The target was a nitroreductase family protein from Marispirochaeta.

Target sequence: MIEKIIKQRKSVRIFNNQEVSIDEIYELLDIARFAPSGKNRQPWKLKIIEKADKEGFLSLIQNKYKNEKLPGSLGISLQAISQSDKLILVFNPYSYSEDSYSKNTMLMDTQSIGAFIQCFLLLLTERGISTLWINDIYHVKEKIERKYADNKHEVIAAIAIGYSHKERKYNIRKELDEIIL

Starting minibinder sequence: GLKVNEEEVKKVLKNKDLRDAFLEFLYFLKDNVPESEELVIEMLFAAYKKDAKKLIKGLIEFDKRSPKSLEEYYKMYKDSDELKEIFKKVFGIN

Predicted complex (target, then binder):
């Protein structure tokens, strides 16, 4: 069961028009919050951006770059976000609020957020819902944090969510002996 | 070199199912061929804009400079009926 879902989860960038239920999103988040975290810190805050509100997010990118070439893969991420039904922004609430926020604690919290995100992606995959884990939103990091987090939380990632009618192929994986020291 | 039938590329780009199948293959290349990532991103945009000539130029350049040929990557990917039709008709590859 879990092995199958782990292998089925893929980065999907072409979504159809089918709506993902907001109630189902909340249900799956209520499960994903059981992800492990260092010292049980649970260092995640979420903003859910539904399809009707997505133009506000997309305009942040357009306003920053206007007619300029978008950096790296950001244009591709923008295309996927535009087609998706929901977008979830994932924030670390401790990055700006803690005195003496050490590098080790930052690494621990970042790893914990990855565990939360992966749990959520697996739950969505099990329900037949497709996802894209997006990191290149860092090009608009400050604008995102100002608009959606009142500059209180550090944005770590975005997740585009929707249905897709095509089966996707697995990425090439290194063999086990390439990863064992 | 890679032979590309331009009229078949135009047909692929006009047909949503064929175009989406080809886009998924291009995304596979983007995710798995970091040496050519920028080139593949340009090909993705060419496909979205239905710019057959720019897409063909990108495909030929990808085949020349990437660690493996386009055909070799296709054979690693290989599981779509639409993509099989595209490779047969556009590239002459079975």
């Amino acid at each position: 069961m879990i092995e199958k879902i782990i292998k089925q989860r893929k980065s999907v960038r072409i979504f159809n028009n089918q709506e993902v239920s907001i109630d189902e999103i909340y249900e799956l988040l209520d499960i994903a919050r059981f992800a492990p975290s260092g010292k049980n810190r649970q260092p995640w805050k979420l903003k859910i951006i539904e399809k009707a509100d997505k133009e506000g997010f997309l305009s942040l990118i357009q306003n920053k770059y206007k007619n300029e070439k978008l950096p790296g893969s950001l244009g591709i991420s923008l295309q996927a976000i535009s087609q998706s039904d929901k977008l979830i922004l994932v924030f670390n609430p401790y990055s700006y609020s803690e005195d003496s926020y050490s590098k080790n604690t930052m690494l621990m919290d970042t790893q914990s957020i990855g565990a939360f995100i992966q749990c959520f992606l697996l739950l969505l995959t099990e329900r037949g819902i497709s996802t894209l884990w997006i990191n290149d939103i860092y090009h608009v990091k400050e604008k995102i944090e100002r608009k959606y987090a009142d500059n209180k939380h550090e944005v770590i990632a975005a997740i585009a969510i929707g249905y897709s009618h095509k089966e996707r192929k697995y990425n090439i994986r290194k063999e086990l002996d390439e990863i064992i020291l | 070199g890679l032979k590309v039938n331009e009229e078949e590329v135009k047909k692929v780009l006009k047909n949503k199912d064929l175009r989406d199948a080809f886009l998924e293959f291009l995304y596979f290349l983007k995710d798995n061929v970091p040496e050519s990532e920028e080139l593949v991103i340009e090909m993705l945009f060419a496909a979205y804009k239905k710019d057959a000539k720019k897409l063909i130029k990108g495909l030929i350049e990808f085949d020349k400079r990437s660690p493996k040929s386009l055909e070799e990557y296709y054979k690693m990917y290989k599981d779509s009926d639409e993509l099989k039709e595209i490779f047969k008709k556009v590239f002459g590859i079975n």

All structures and outcomes described here were predicted by computation, and none was measured in an experiment.

## Variant 1: Y27F and L44V

In the starting binder, Y27 on helix 2 lay against target R13, I14 and I76, and L44 on helix 3 also met I76. With Y27F and L44V, the design was predicted to bind better, and it became the best design so far. Both new residues kept the same partners, suggesting that neither the tyrosine hydroxyl nor the longer leucine was needed. The contacts did not explain the gain.

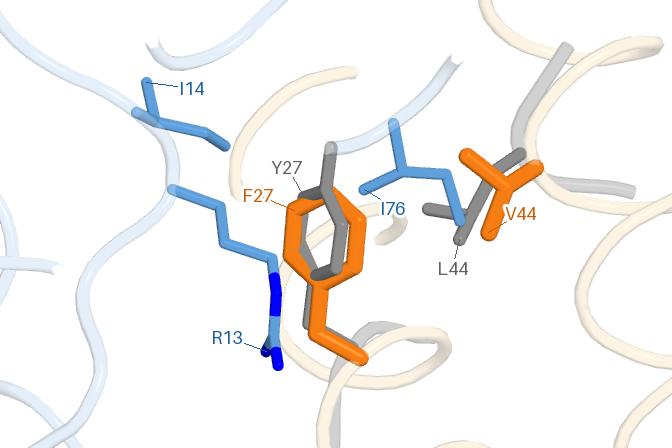
Y27F and L44V beside target R13, I14 and I76, with old side chains in gray, new ones in orange and target residues in blue. Each close-up shows one of several predicted models, with close polar atoms joined by dashes; the text goes by what most predictions agree on, which may be fewer bonds.

## Variant 2: F27L and Y48F

F27L replaced the ring spanning target R13, I14 and I76, while Y48F altered a helix 3 residue resting on target Q79. The modelled interface deteriorated sharply. L27 still reached R13 and I14 but lost I76, whereas F48 stayed on Q79. Leucine may have been too small to bridge the patch, although Y48F could have shared the blame.

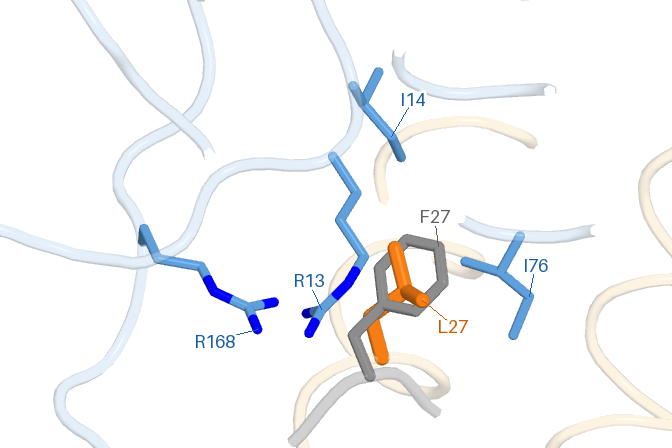
F27L with target R13, I14, I76 and R168.

## Variant 3: D17E and Y48F

Y48F, at the contact with target Q79, was next paired with D17E, where the helix 2 aspartate only grazed target K166. The predicted effect was negative. E17 made no lasting contact, and F48 retained Q79. Both variants containing Y48F fared worse, hinting that the hydroxyl was useful beside this polar residue, but the substitution was never tested alone.

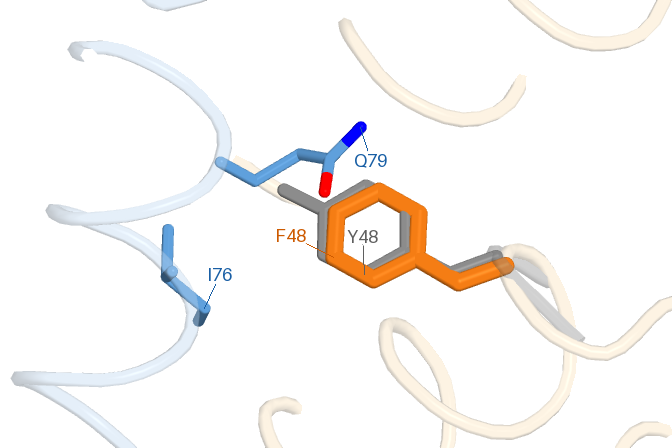
Y48F near target I76 and Q79.

## Variant 4: F27A and Y48Q

F27A and Y48Q removed two binder rings, one covering target R13, I14 and I76 and the other touching Q79. This variant was expected to be a much weaker binder. It could not be placed reliably on the target, so no new contacts could be assigned. Losing aromatic surface from both helices at once was a plausible cause.

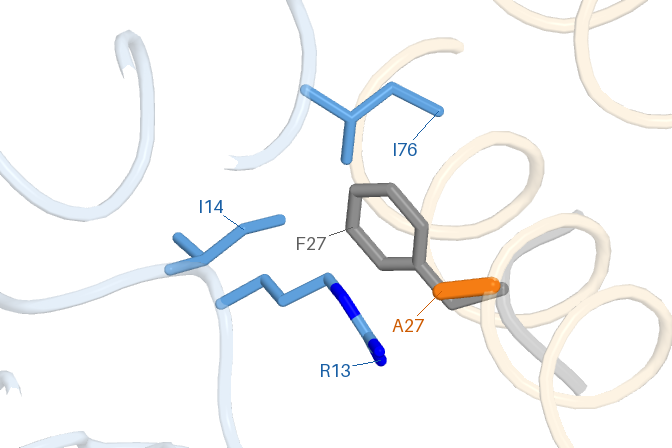
F27A with target R13, I14 and I76.

## Variant 5: K16E and F87M

K16E on helix 2 and F87M on helix 6 changed binder residues that had no consistent contact with the target. Predicted binding was essentially unchanged, and the pair was not kept. Neither new residue engaged the target. A salt bridge between binder E24 and target R168 disappeared, which suggested that it was dispensable.

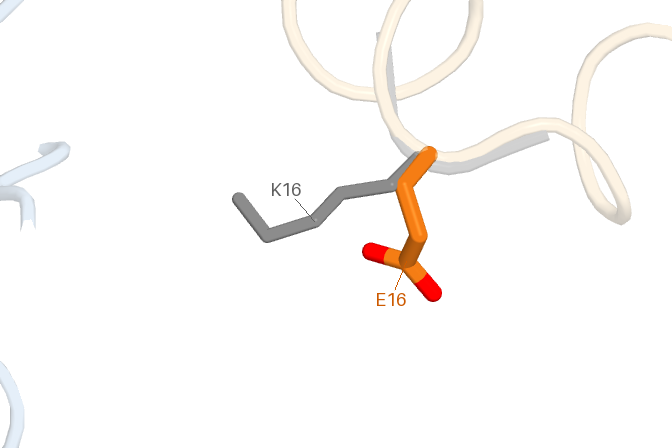
K16E, with no target residue near enough to be drawn.

## Variant 6: E24R and N32W

E24R and N32W both fell on helix 2. Binder E24 had touched target I14 and paired with R168, while N32 had nestled against target N171 and I172, hydrogen bonding to N171 and the I172 backbone. The predicted effect was strongly negative. No dependable binding arrangement emerged. Charge repulsion near R168, a bulky indole at a small polar site, or both could have been responsible.

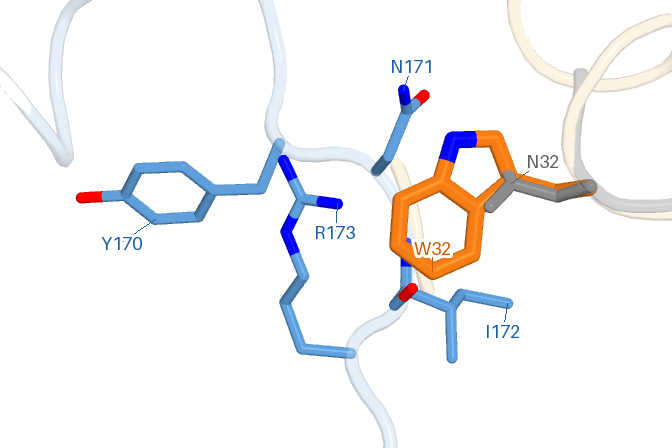
N32W, overlaid on the earlier design's pose, with target Y170, N171, I172 and R173.

## Variant 7: D20I and N32L

D20I changed a helix 2 neighbour of target I14, and N32L replaced the amide bonded to target N171 and I172. The variant was predicted to bind worse. I20 kept I14 and also reached target H165, but L32 retained only packing against I172, and the binder's E24 lost its salt bridge to R168. The added hydrophobic surface probably failed to repay the hydrogen bonds, which a leucine side chain cannot form.

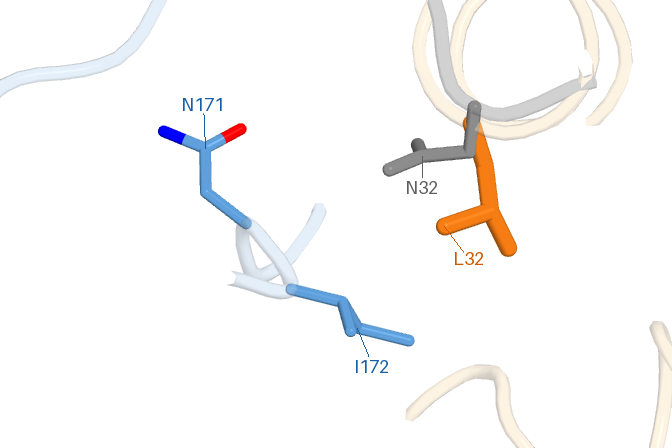
N32L beside target N171 and I172.

## Variant 8: F28E and S80D

F28E replaced a helix 2 ring lying on target I172, and S80D changed a binder loop residue with no regular partner. The modelled interface was about as good as before, and neither substitution was retained. E28 only brushed target Y170, and binder N32 lost its hydrogen bonds. However, D80 formed a salt bridge with target K166 and binder Y77 gained contact with Y170, so gains may have offset losses.

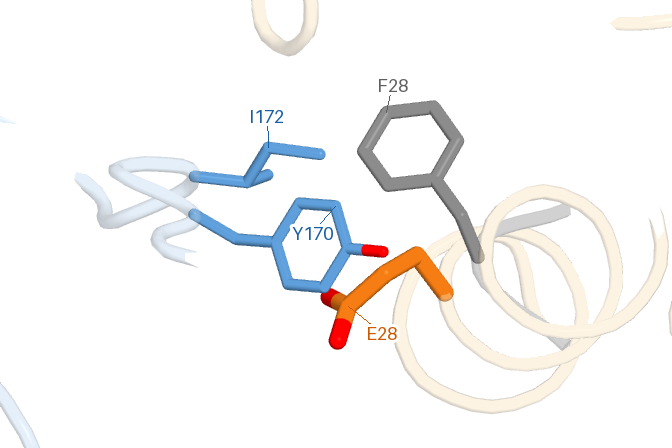
F28E with target Y170 and I172.

## Variant 9: E24M and V44A

E24M removed the acid that contacted target I14 and R168, while V44A shortened a side chain touching target I76. A weaker binder was predicted. M24 lay against target I14 and K166, with no salt bridge, and A44 still touched I76. Because variant 5 had tolerated losing that bridge, thinner packing by alanine was a reasonable explanation, though the two effects were not separated.

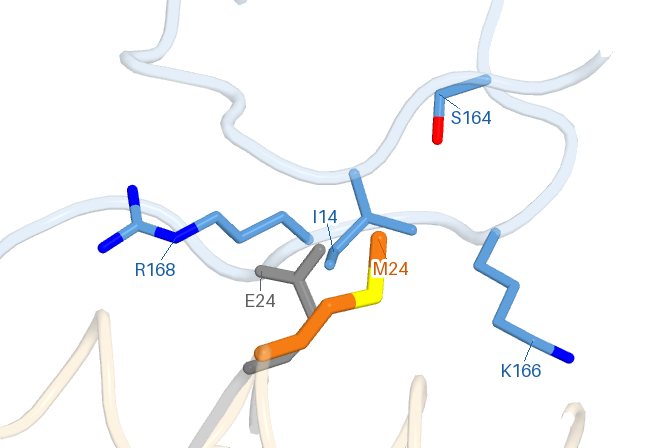
E24M among target I14, S164, K166 and R168.

## Variant 10: K30F and F45Y

K30F replaced a helix 2 lysine that touched target I76 but held its positive charge near R13. F45Y added a hydroxyl to a helix 3 ring lying on target G75 and I76. The modelled interface improved, and this variant, which also carried Y27F and L44V, became the best design so far.

F30 packed against target R13, S73 and I76. Y45 stayed on G75 and hydrogen bonded to the backbone of target G72 and G75, although it and binder I41 no longer met I76. Relief of charge repulsion, broader packing and bonds to accessible glycine backbone may all have contributed.

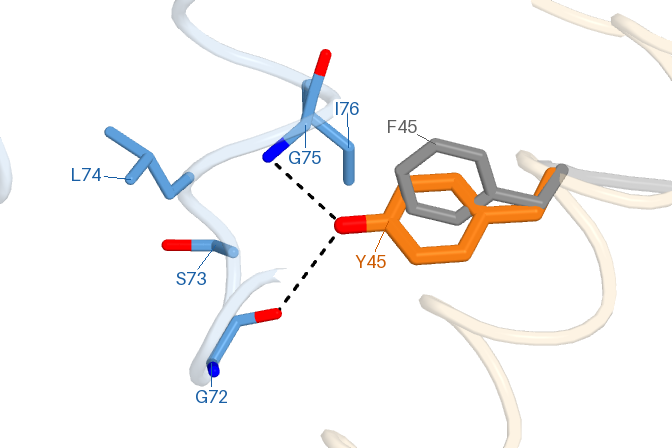
F45Y alongside target G72, S73, L74, G75 and I76.

## Variant 11: F30Y and V44L

F30Y modified the ring contacting target R13, S73 and I76, and V44L restored the original leucine beside I76. The variant was predicted to bind far worse. Y30 gained a hydrogen bond to S73 but lost I76, which L44 kept and binder Y45 regained. A salt bridge between binder E42 and target K69 was also lost. Two larger side chains may have crowded this region and shifted the fit.

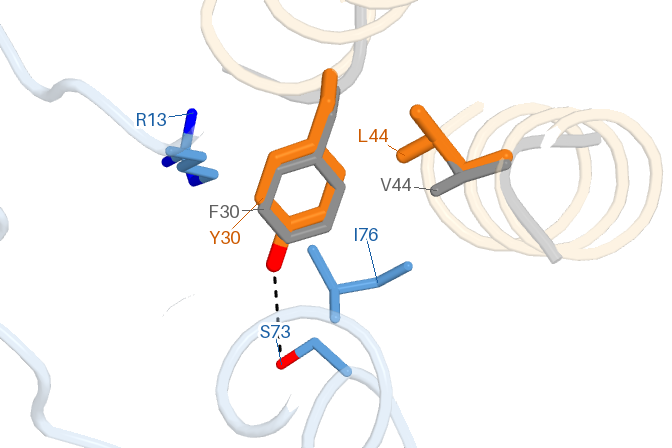
F30Y and V44L with target R13, S73 and I76.

## Variant 12: E71K and K78D

E71K on helix 5 and K78D in a binder loop reversed two charges that had no stable target partners. The predicted effect was neutral, and the best design so far stood. K71 remained unengaged, while D78 touched target K169 and made a backbone hydrogen bond to it. This additional contact apparently added little.

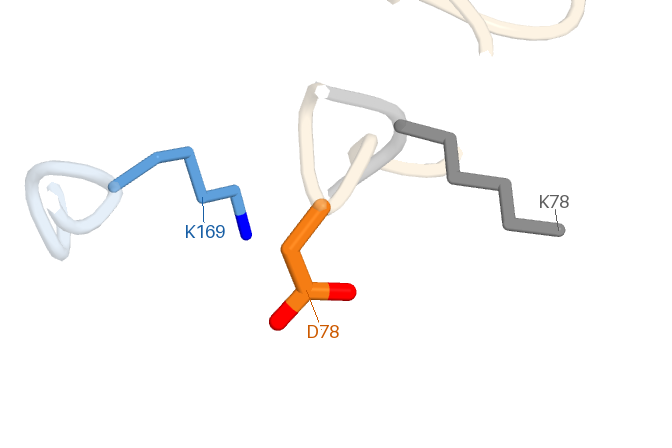
K78D next to target K169.

## Variant 13: F28E and D31Q

F28E again removed the ring on target I172, now alongside D31Q, which neutralized the helix 2 aspartate paired with target R13. The modelled interface deteriorated. Q31 touched and hydrogen bonded to R13 in place of the salt bridge, and E28 had no persistent contact. Binder N32 again lost its hydrogen bonds, suggesting that F28 helped position it. New packing of binder Y45 on target I76 and Y77 on I172 apparently did not compensate.

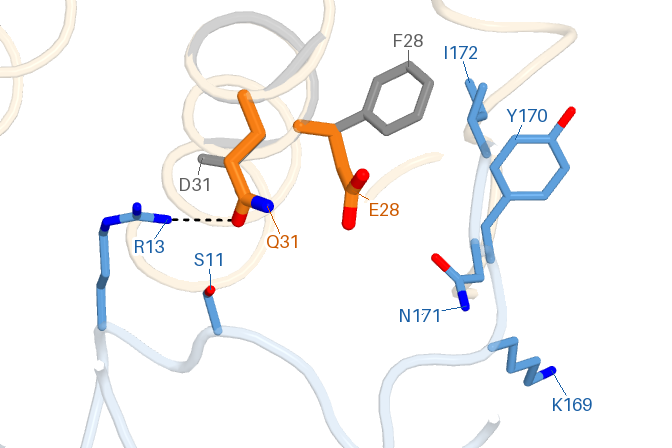
D31Q and F28E with target S11, R13, K169, Y170, N171 and I172.

## Variant 14: E24N and M76H

In the best design so far, E24 contacted only target I14, and M76 on helix 5 rested on target I172. E24N with M76H left predicted binding about the same and was not adopted. N24 met target R168 instead, and H76 just skimmed K169. Added contacts from binder D31 to target N171 and from I41 to I76 may have balanced the lost packing.

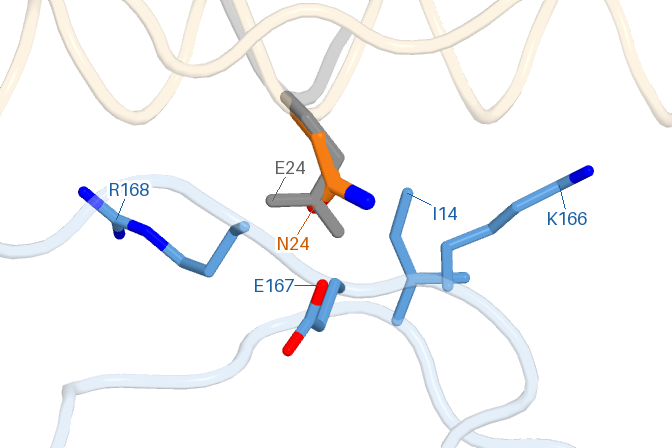
E24N near target I14, K166, E167 and R168.

## Variant 15: M76H and K78D

M76H, at the contact with target I172, was combined with K78D, at a loop position lacking a steady partner. The variant was expected to be neither stronger nor weaker as a binder, and it was set aside. H76 made only glancing contact with I172, as did D78 with target K169 and Y170. Both positions appeared tolerant of these substitutions.

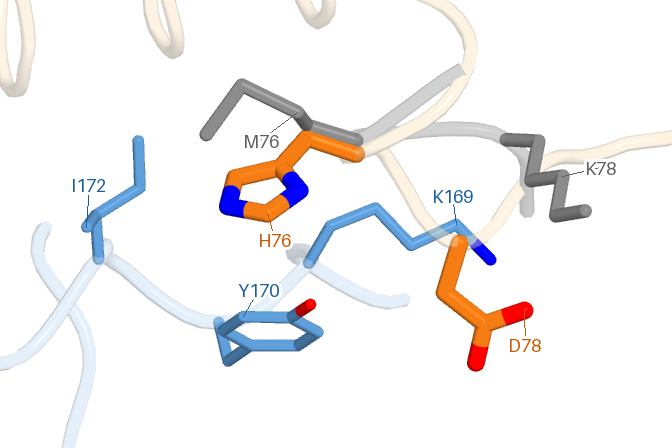
M76H and K78D with target K169, Y170 and I172.

## Final design and target preferences

The best design overall was variant 10, carrying Y27F, K30F, L44V and F45Y. It was predicted to bind far better than the starting design, with a confidently modelled interface.

Final sequence: GLKVNEEEVKKVLKNKDLRDAFLEFLFFLFDNVPESEELVIEMVYAAYKKDAKKLIKGLIEFDKRSPKSLEEYYKMYKDSDELKEIFKKVFGIN

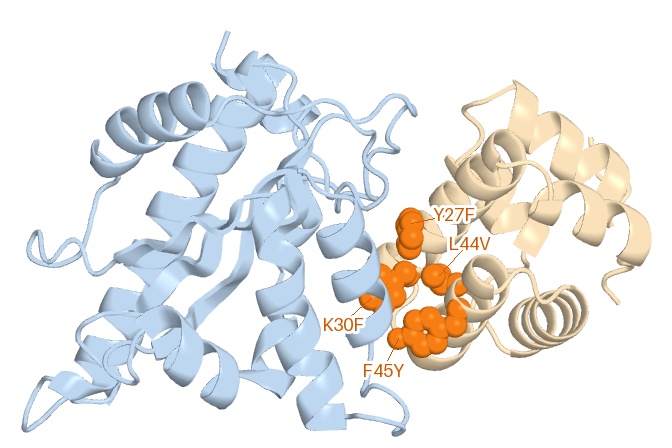
The final complex, with the target in pale blue, the binder in pale orange and side chains that differ from the start as orange spheres.

Because substitutions came in pairs, preferences at single positions remained inferences. The predictions favored hydrophobic cover over target R13, I14 and I76, supplied by phenylalanines at binder positions 27 and 30 and a compact valine at 44. Around these, they favored matched polar groups on the binder: D31 and E42 opposite target R13 and K69, Y45 bonding to the backbone of G72 and G75, and Y48 against Q79. At target N171 and I172, they favored the small amide of binder N32, supported by the ring of F28.

Binder positions 16, 71, 76, 78 and 87 tolerated the changes tried, without net benefit. The predictions argued against shrinking residue 27, placing lysine or tyrosine at 30, replacing N32 with a hydrophobic residue, or giving up Y48 or the charge of D31.